Side-chain changes in a minibinder for a Cx9C domain protein

The target was an IMS import disulfide relay-system CHCH-CHCH-like Cx9C domain-containing protein from Dimargaritaceae: MDGTLDEVTKHCGLQLRLYTDCIDTNKDTWQQTCLQQRQALTRCSETHVTLLKLVKEQCADVIKSYDQCVQTHSTNPEECVNALKALYDCTQRVAQDQPPKSVPPADS

The starting binder had 71 residues: QSVPEILENILIIIIIFMERGHDPKIYEKLIKIFLKELFEEKGFSEKEKKEIKKKTKKYMKIFFGLPDDSQ

This is the structural model for those sequences.
Amino acid sequence: MDGTLDEVTKHCGLQLRLYTDCIDTNKDTWQQTCLQQRQALTRCSETHVTLLKLVKEQCADVIKSYDQCVQTHSTNPEECVNALKALYDCTQRVAQDQPPKSVPPADS
Amino acid sequence: QSVPEILENILIIIIIFMERGHDPKIYEKLIKIFLKELFEEKGFSEKEKKEIKKKTKKYMKIFFGLPDDSQ
């Protein structure tokens, strides 16, 4: 019923808007010019999205490998699709290991 | 497996991409290739494929501030 996107937009909507507005205004320089806004959104989403925090903790090596691949193959990003697949698989594994967030009904 | 579960995993990945700060065109290209392979590996209806593609594009717009063609 409630989704991760709803949690991000509900809790971090301001940070999202400020970041995307900054990118739209600074299309050639946003990667450096909008760093503060990107960091603010990152901190907000990590605080309010538990799965994101767990993935960053449990899949850190996979994320690092993906990031290095994209840096190395920036002109040929298709070289990194296997690294992305590894990150997706790790994310799915972490999501499946999470306990249910809902309180179960009190029955036997 | 289910469409909502796939979309949640994709959203988490897109948020991680946003944190890395690379060119969004790189991420768009990678995501398209990944979705093509996912659809080949798992059987989805055309309706499900269209839904996954549509929402993935929406997430990319939300987190990367891609050019707005609407207005």

The site was mostly helical. The binder's first helix lay along target T4, L5, L51, L52, L84 and Y88, its second covered target Y66, P77, V81 and K85, and its third reached target L5 and L16. All structures and outcomes here are predictions, with no measured affinities behind them. Each variant was made from the working design, the best so far, and compared with it. Mutated positions always belong to the binder.

Variant 1 changed I to W at position 6, R to K at 20 and L to N at 30. I6 had grazed target Y88, R20 lay against target D67, and L30 sat among target Y66, P77, C80 and V81. In simulations of the complex, the variant was predicted to bind about as favorably as the working design, which was retained. W6 leaned on Y88, while N30 hydrogen-bonded to Y66 and the P77 backbone, perhaps offsetting lost nonpolar contact.

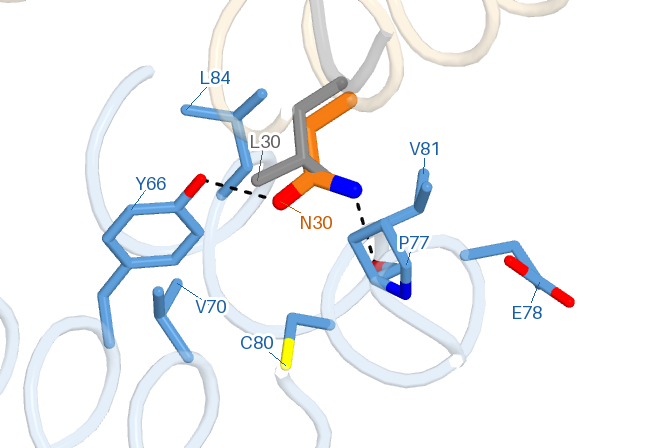
L to N at position 30 near target Y66, P77 and V81, with the old side chain gray, the new one orange and target residues blue. These views use one predicted model apiece and draw its polar contacts as dashes; a bond that most other predictions lack is treated as absent in the text.

Variant 2 changed F to K at position 17, R to Y at 20 and F to M at 34. F17 had touched target Y66 and L84, R20 target D67, and F34 target L84, K85 and Y88. With these mutations, predicted affinity slipped. K17 formed a salt bridge with D67 but left L84, and M34 lost K85. A charge pair may have been poor compensation for aromatic packing.

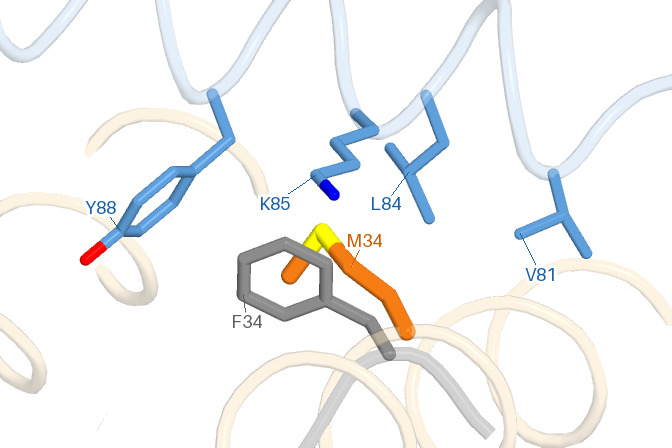
F to M at position 34 near target L84, K85 and Y88.

Variant 3 changed I to F at position 12, I to L at 16 and G to Y at 21. I12 had nestled among target L51, L52, V55 and T91, I16 met target L52 and I63, and the G21 backbone bonded to target Q31. The predicted binding outlook was negative. F12 lost V55 and T91, L16 left L52, and Y21 lost the hydrogen bond. The new shapes may have fitted less well.

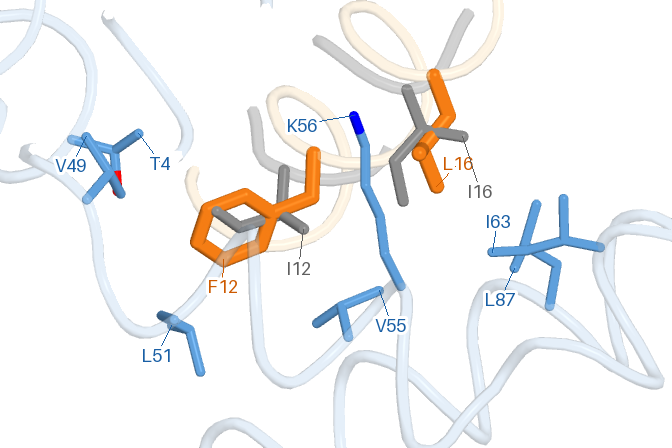
I to F at position 12 and I to L at 16 near target L51, V55 and I63.

Variant 4 changed L to F at position 11, which rested on target T4 and L5, and I to E at 12, beside target L51 and L52. The modelled complex was less favorable than that of the working design. F11 kept its neighbors, but E12 held only L51. A carboxylate was probably costly in such nonpolar surroundings.

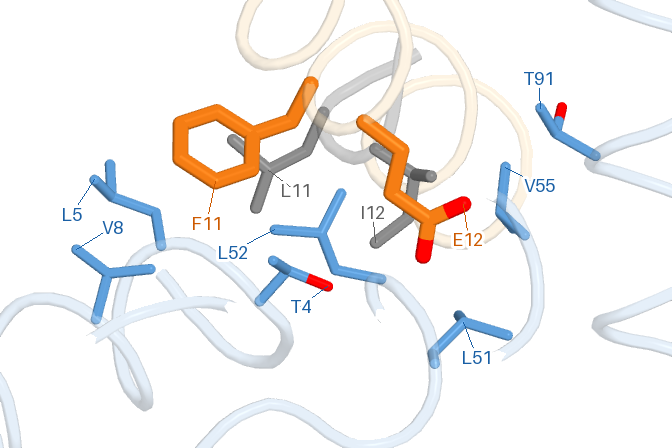
L to F at position 11 and I to E at 12 near target T4, L5 and L51.

Variant 5 changed L to Y at position 30, in the patch around target P77, and F to L at 64, which had brushed target I23. Predicted affinity was roughly preserved, and neither mutation was kept. Y30 lost target Y66 but still covered P77, C80 and V81, suggesting room for a ring. L64 remained peripheral.

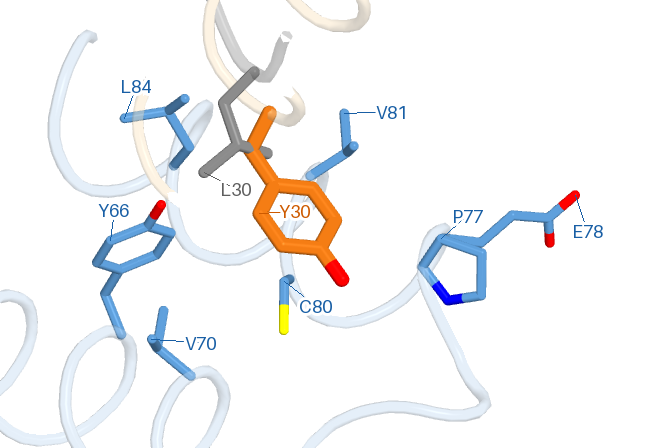
L to Y at position 30 near target P77, C80 and V81.

Variant 6 changed H to Y at position 22 and Y to T at 27. H22, in a loop, had hydrogen-bonded to target D67 and touched target V70 and Q71, while Y27 lay against target Y66. The computed outlook for binding was positive, and this became the working design. Y22 kept a hydrogen bond to D67 and took over contact with Y66, while T27 made no lasting contact. One ring now seemed to serve both roles, although the two mutations were not tested separately.

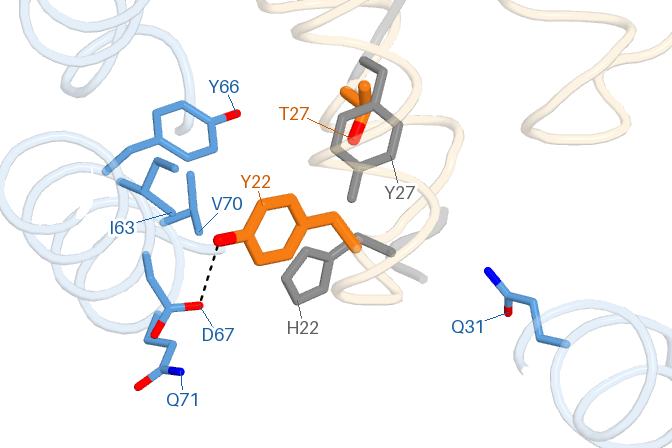
H to Y at position 22 and Y to T at 27 near target Y66, D67 and V70.

Variant 7 changed I to F at position 13 and F to Q at 17. Both old residues had touched target L84 and L87, with I13 also reaching target Y88 and F17 target Y66. The variant was predicted to bind less favorably than the working design. F13 traded Y88 for Y66, and Q17 hydrogen-bonded to Y66 but left both leucines. The amide probably covered this hydrophobic surface poorly.

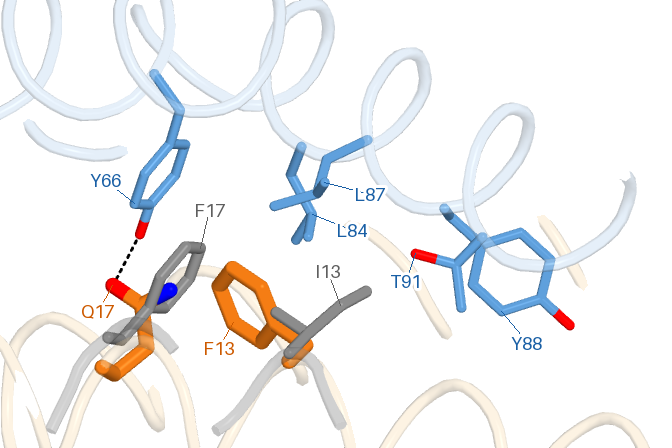
I to F at position 13 and F to Q at 17 near target Y66, L84 and L87.

Variant 8 changed I to L at position 12, F to W at 34 and F to L at 63. I12 had sat by target L52 and V55, F34 by target L84, K85 and Y88, and F63 by target L16 and L41. Predicted affinity fell. W34 kept the same partners, but binder L12 lost V55 and binder L63 only skimmed L16. Looser packing at either leucine could have contributed.

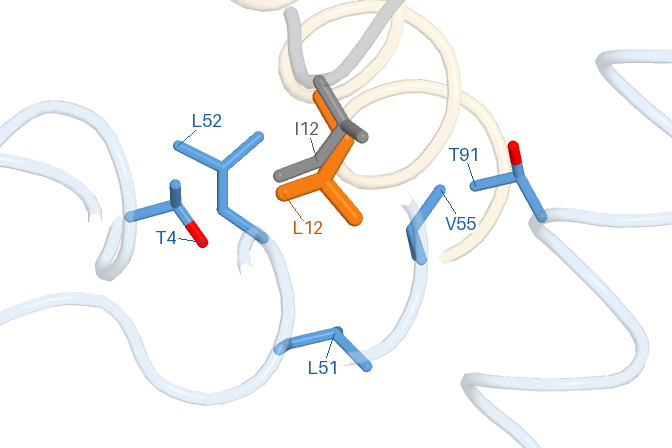
I to L at position 12 near target L51, L52 and V55.

Variant 9 changed Y to L at position 22, I to V at 26 and E to D at 37. Y22 had engaged target Y66, D67 and V70, I26 target S74 and P77, and E37 target V81 and K85. The predicted effect on binding was unfavorable. D37 kept the salt bridge to K85, but each smaller side chain touched less of the target. L22 also could not hydrogen-bond to D67, a plausible cost.

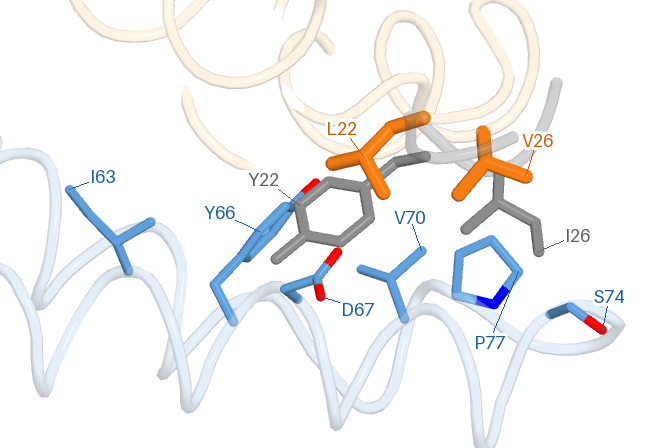
Y to L at position 22 and I to V at 26 near target Y66, D67 and P77.

Variant 10 changed Y to L at position 22, the partner of target D67, and F to Y at 34, which lay on target L84, K85 and Y88. Modelled binding was weaker than for the working design. L22 touched D67 without a hydrogen bond, and Y34 lost L84. Either loss may have mattered.

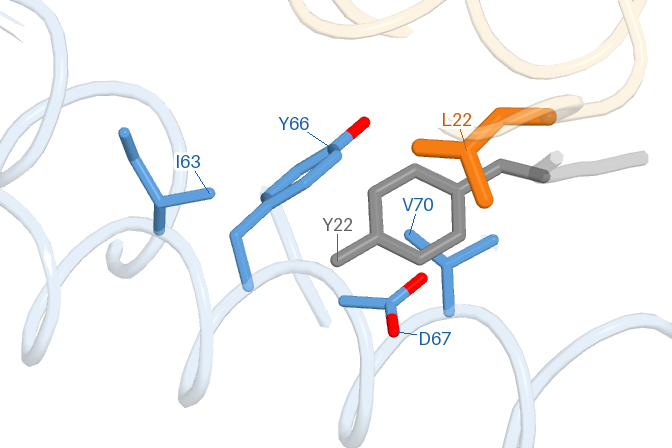
Y to L at position 22 near target Y66, D67 and V70.

Variant 11 changed F to I at position 17, E to W at 19 and L to P at 30. F17 had covered target Y66, L84 and L87, E19 bonded to target S45 and K56, and L30 sat by target P77 and V81. Expected affinity dropped. W19 made broad contact but lost the polar bonds, I17 kept only Y66, and P30 only P77. Proline may also have strained the second helix.

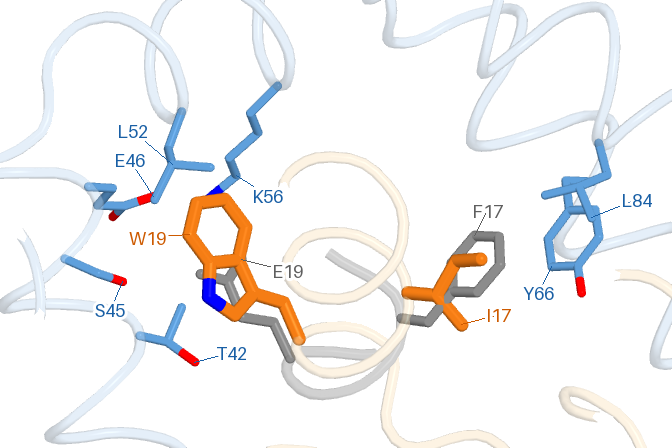
F to I at position 17 and E to W at 19 near target S45, K56 and Y66.

Variant 12 changed E to L at position 19, the salt-bridge partner of target K56, and L to R at 30, beside target P77 and V81. The predicted outlook was neutral, so the working design stood. L19 lay on target L41 and T42, while R30 hydrogen-bonded to the target backbone at H73, N76 and E79. Either the salt bridge was dispensable or the new bonds made up for it.

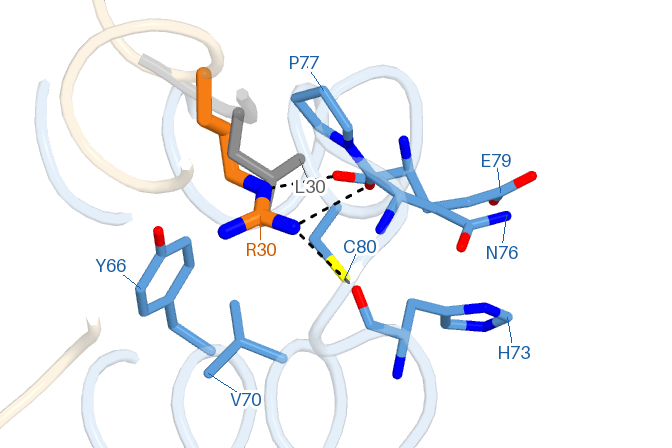
L to R at position 30 near target H73, N76 and E79.

Variant 13 changed I to L at position 12, among target L51, L52 and V55, and D to G at 23, which had only grazed target Q31. Computed binding was less favorable than for the working design. L12 again lost V55, and G23 stayed at the margin. Leucine's different branching may have fitted poorly, or glycine may have loosened the loop.

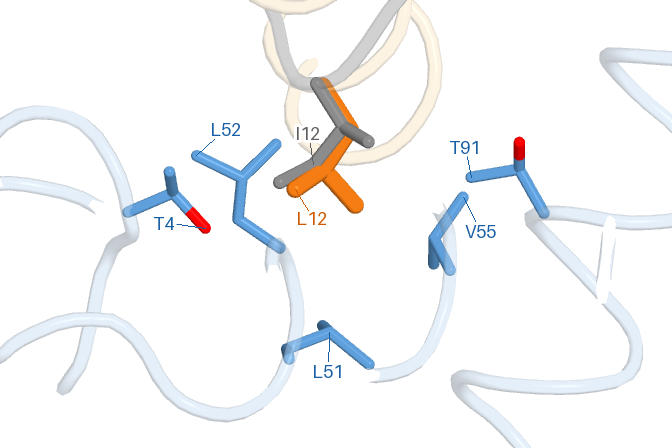
I to L at position 12 near target L52, V55 and T91.

Variant 14 changed I to Y at position 12, I to A at 26 and F to Y at 64. I12 had adjoined target L52 and V55, I26 touched target S74 and P77, and F64 brushed target W30. Computed affinity declined. Y12 lost V55, A26 lost S74, and Y64 made only glancing contacts. As with phenylalanine, a ring may have been too bulky at position 12.

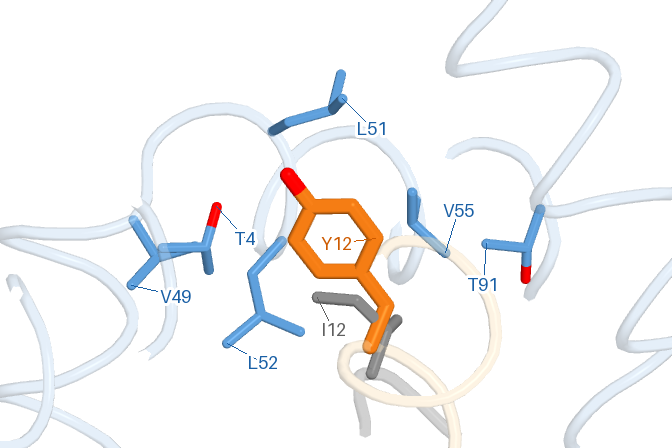
I to Y at position 12 near target L51, L52 and V55.

Variant 15 changed E to R at position 8, which had hydrogen-bonded to target T4, and N to S at 9, which lay against target Y88, T91 and Q92. The predicted binding outlook was essentially unchanged, and the mutations were set aside. R8 lost T4 but still touched target L51, while S9 gained a hydrogen bond to Q92, possibly an even exchange.

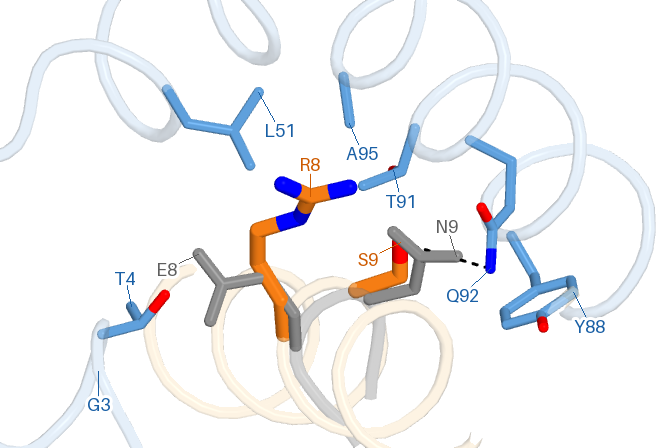
E to R at position 8 and N to S at 9 near target T4, L51 and Q92.

Variant 16 changed L to A at position 11, R to K at 20 and Y to H at 22. L11 had touched target T4 and L5, R20 target I63 and D67, and Y22 target Y66, D67 and V70. The variant was predicted to bind less well. The polar bonds to D67 survived, but A11 lost L5, K20 lost I63 and H22 lost V70. Reduced nonpolar contact was a likely cause.

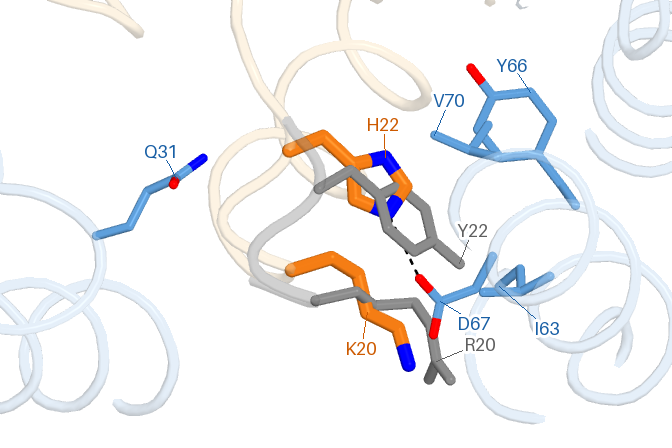
R to K at position 20 and Y to H at 22 near target I63, D67 and V70.

Variant 17 changed E to N at position 8, I to T at 12 and K to L at 29. E8 had bonded to target T4, I12 touched target T4, L51, L52, V55 and T91, and K29 rested on target P77. Predicted affinity climbed, and this became the working design. N8 kept the bonds to T4, while L29 scarcely met the target. T12 hydrogen-bonded to T4 and stayed against L51 and L52. It too lost V55, so that loss alone could not explain the earlier results at position 12. Threonine, branched like isoleucine, may have fitted while adding a useful hydroxyl, but no mutation here was isolated.

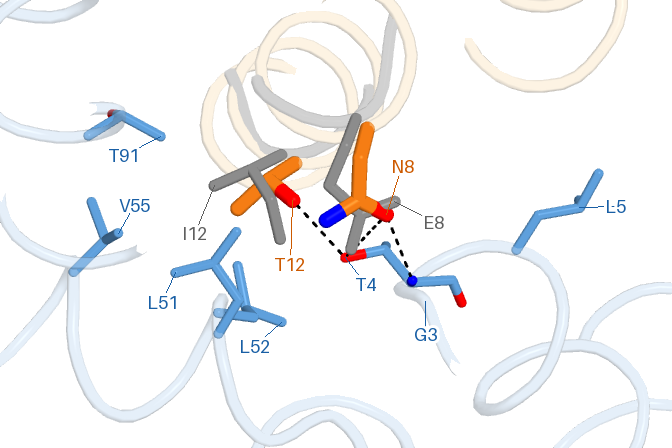
E to N at position 8 and I to T at 12 near target T4, L51 and L52.

The best design carried N8, T12, Y22, T27 and L29. It was predicted to bind far better than the start, with a confidently modelled interface: QSVPEILNNILTIIIIFMERGYDPKITELLIKIFLKELFEEKGFSEKEKKEIKKKTKKYMKIFFGLPDDSQ

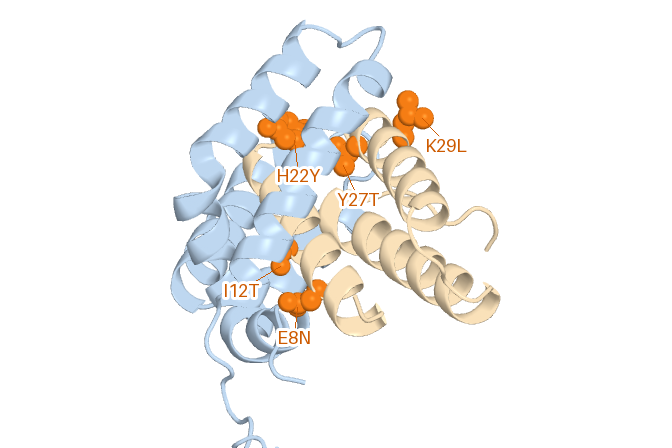
The final complex, with the target pale blue, the binder pale orange and side chains that differ from the start as orange spheres.

Because mutations came in groups, the preferences at single positions remain inferences. The predictions favored a hydrophobic core, with binder I13, F17 and F34 over target L84, L87 and Y88, binder I16 against target L52 and I63, and binder L11 and F63 on target L5 and L16, respectively. Every variant replacing F17 or F34 fared worse. At position 22 they favored tyrosine, able both to lie against target Y66 and to hydrogen-bond to target D67. At position 12 they favored a compact, beta-branched side chain, with threonine joining binder N8 in bonding to target T4.

Binder E19, R20 and E41 supplied salt bridges to target K56, D67 and K85, although the first could be lost in a variant predicted to bind about as well. Position 30 tolerated leucine, asparagine, tyrosine and arginine. The predictions argued against proline there, against leucine at 22, and against rings, leucine or glutamate at 12.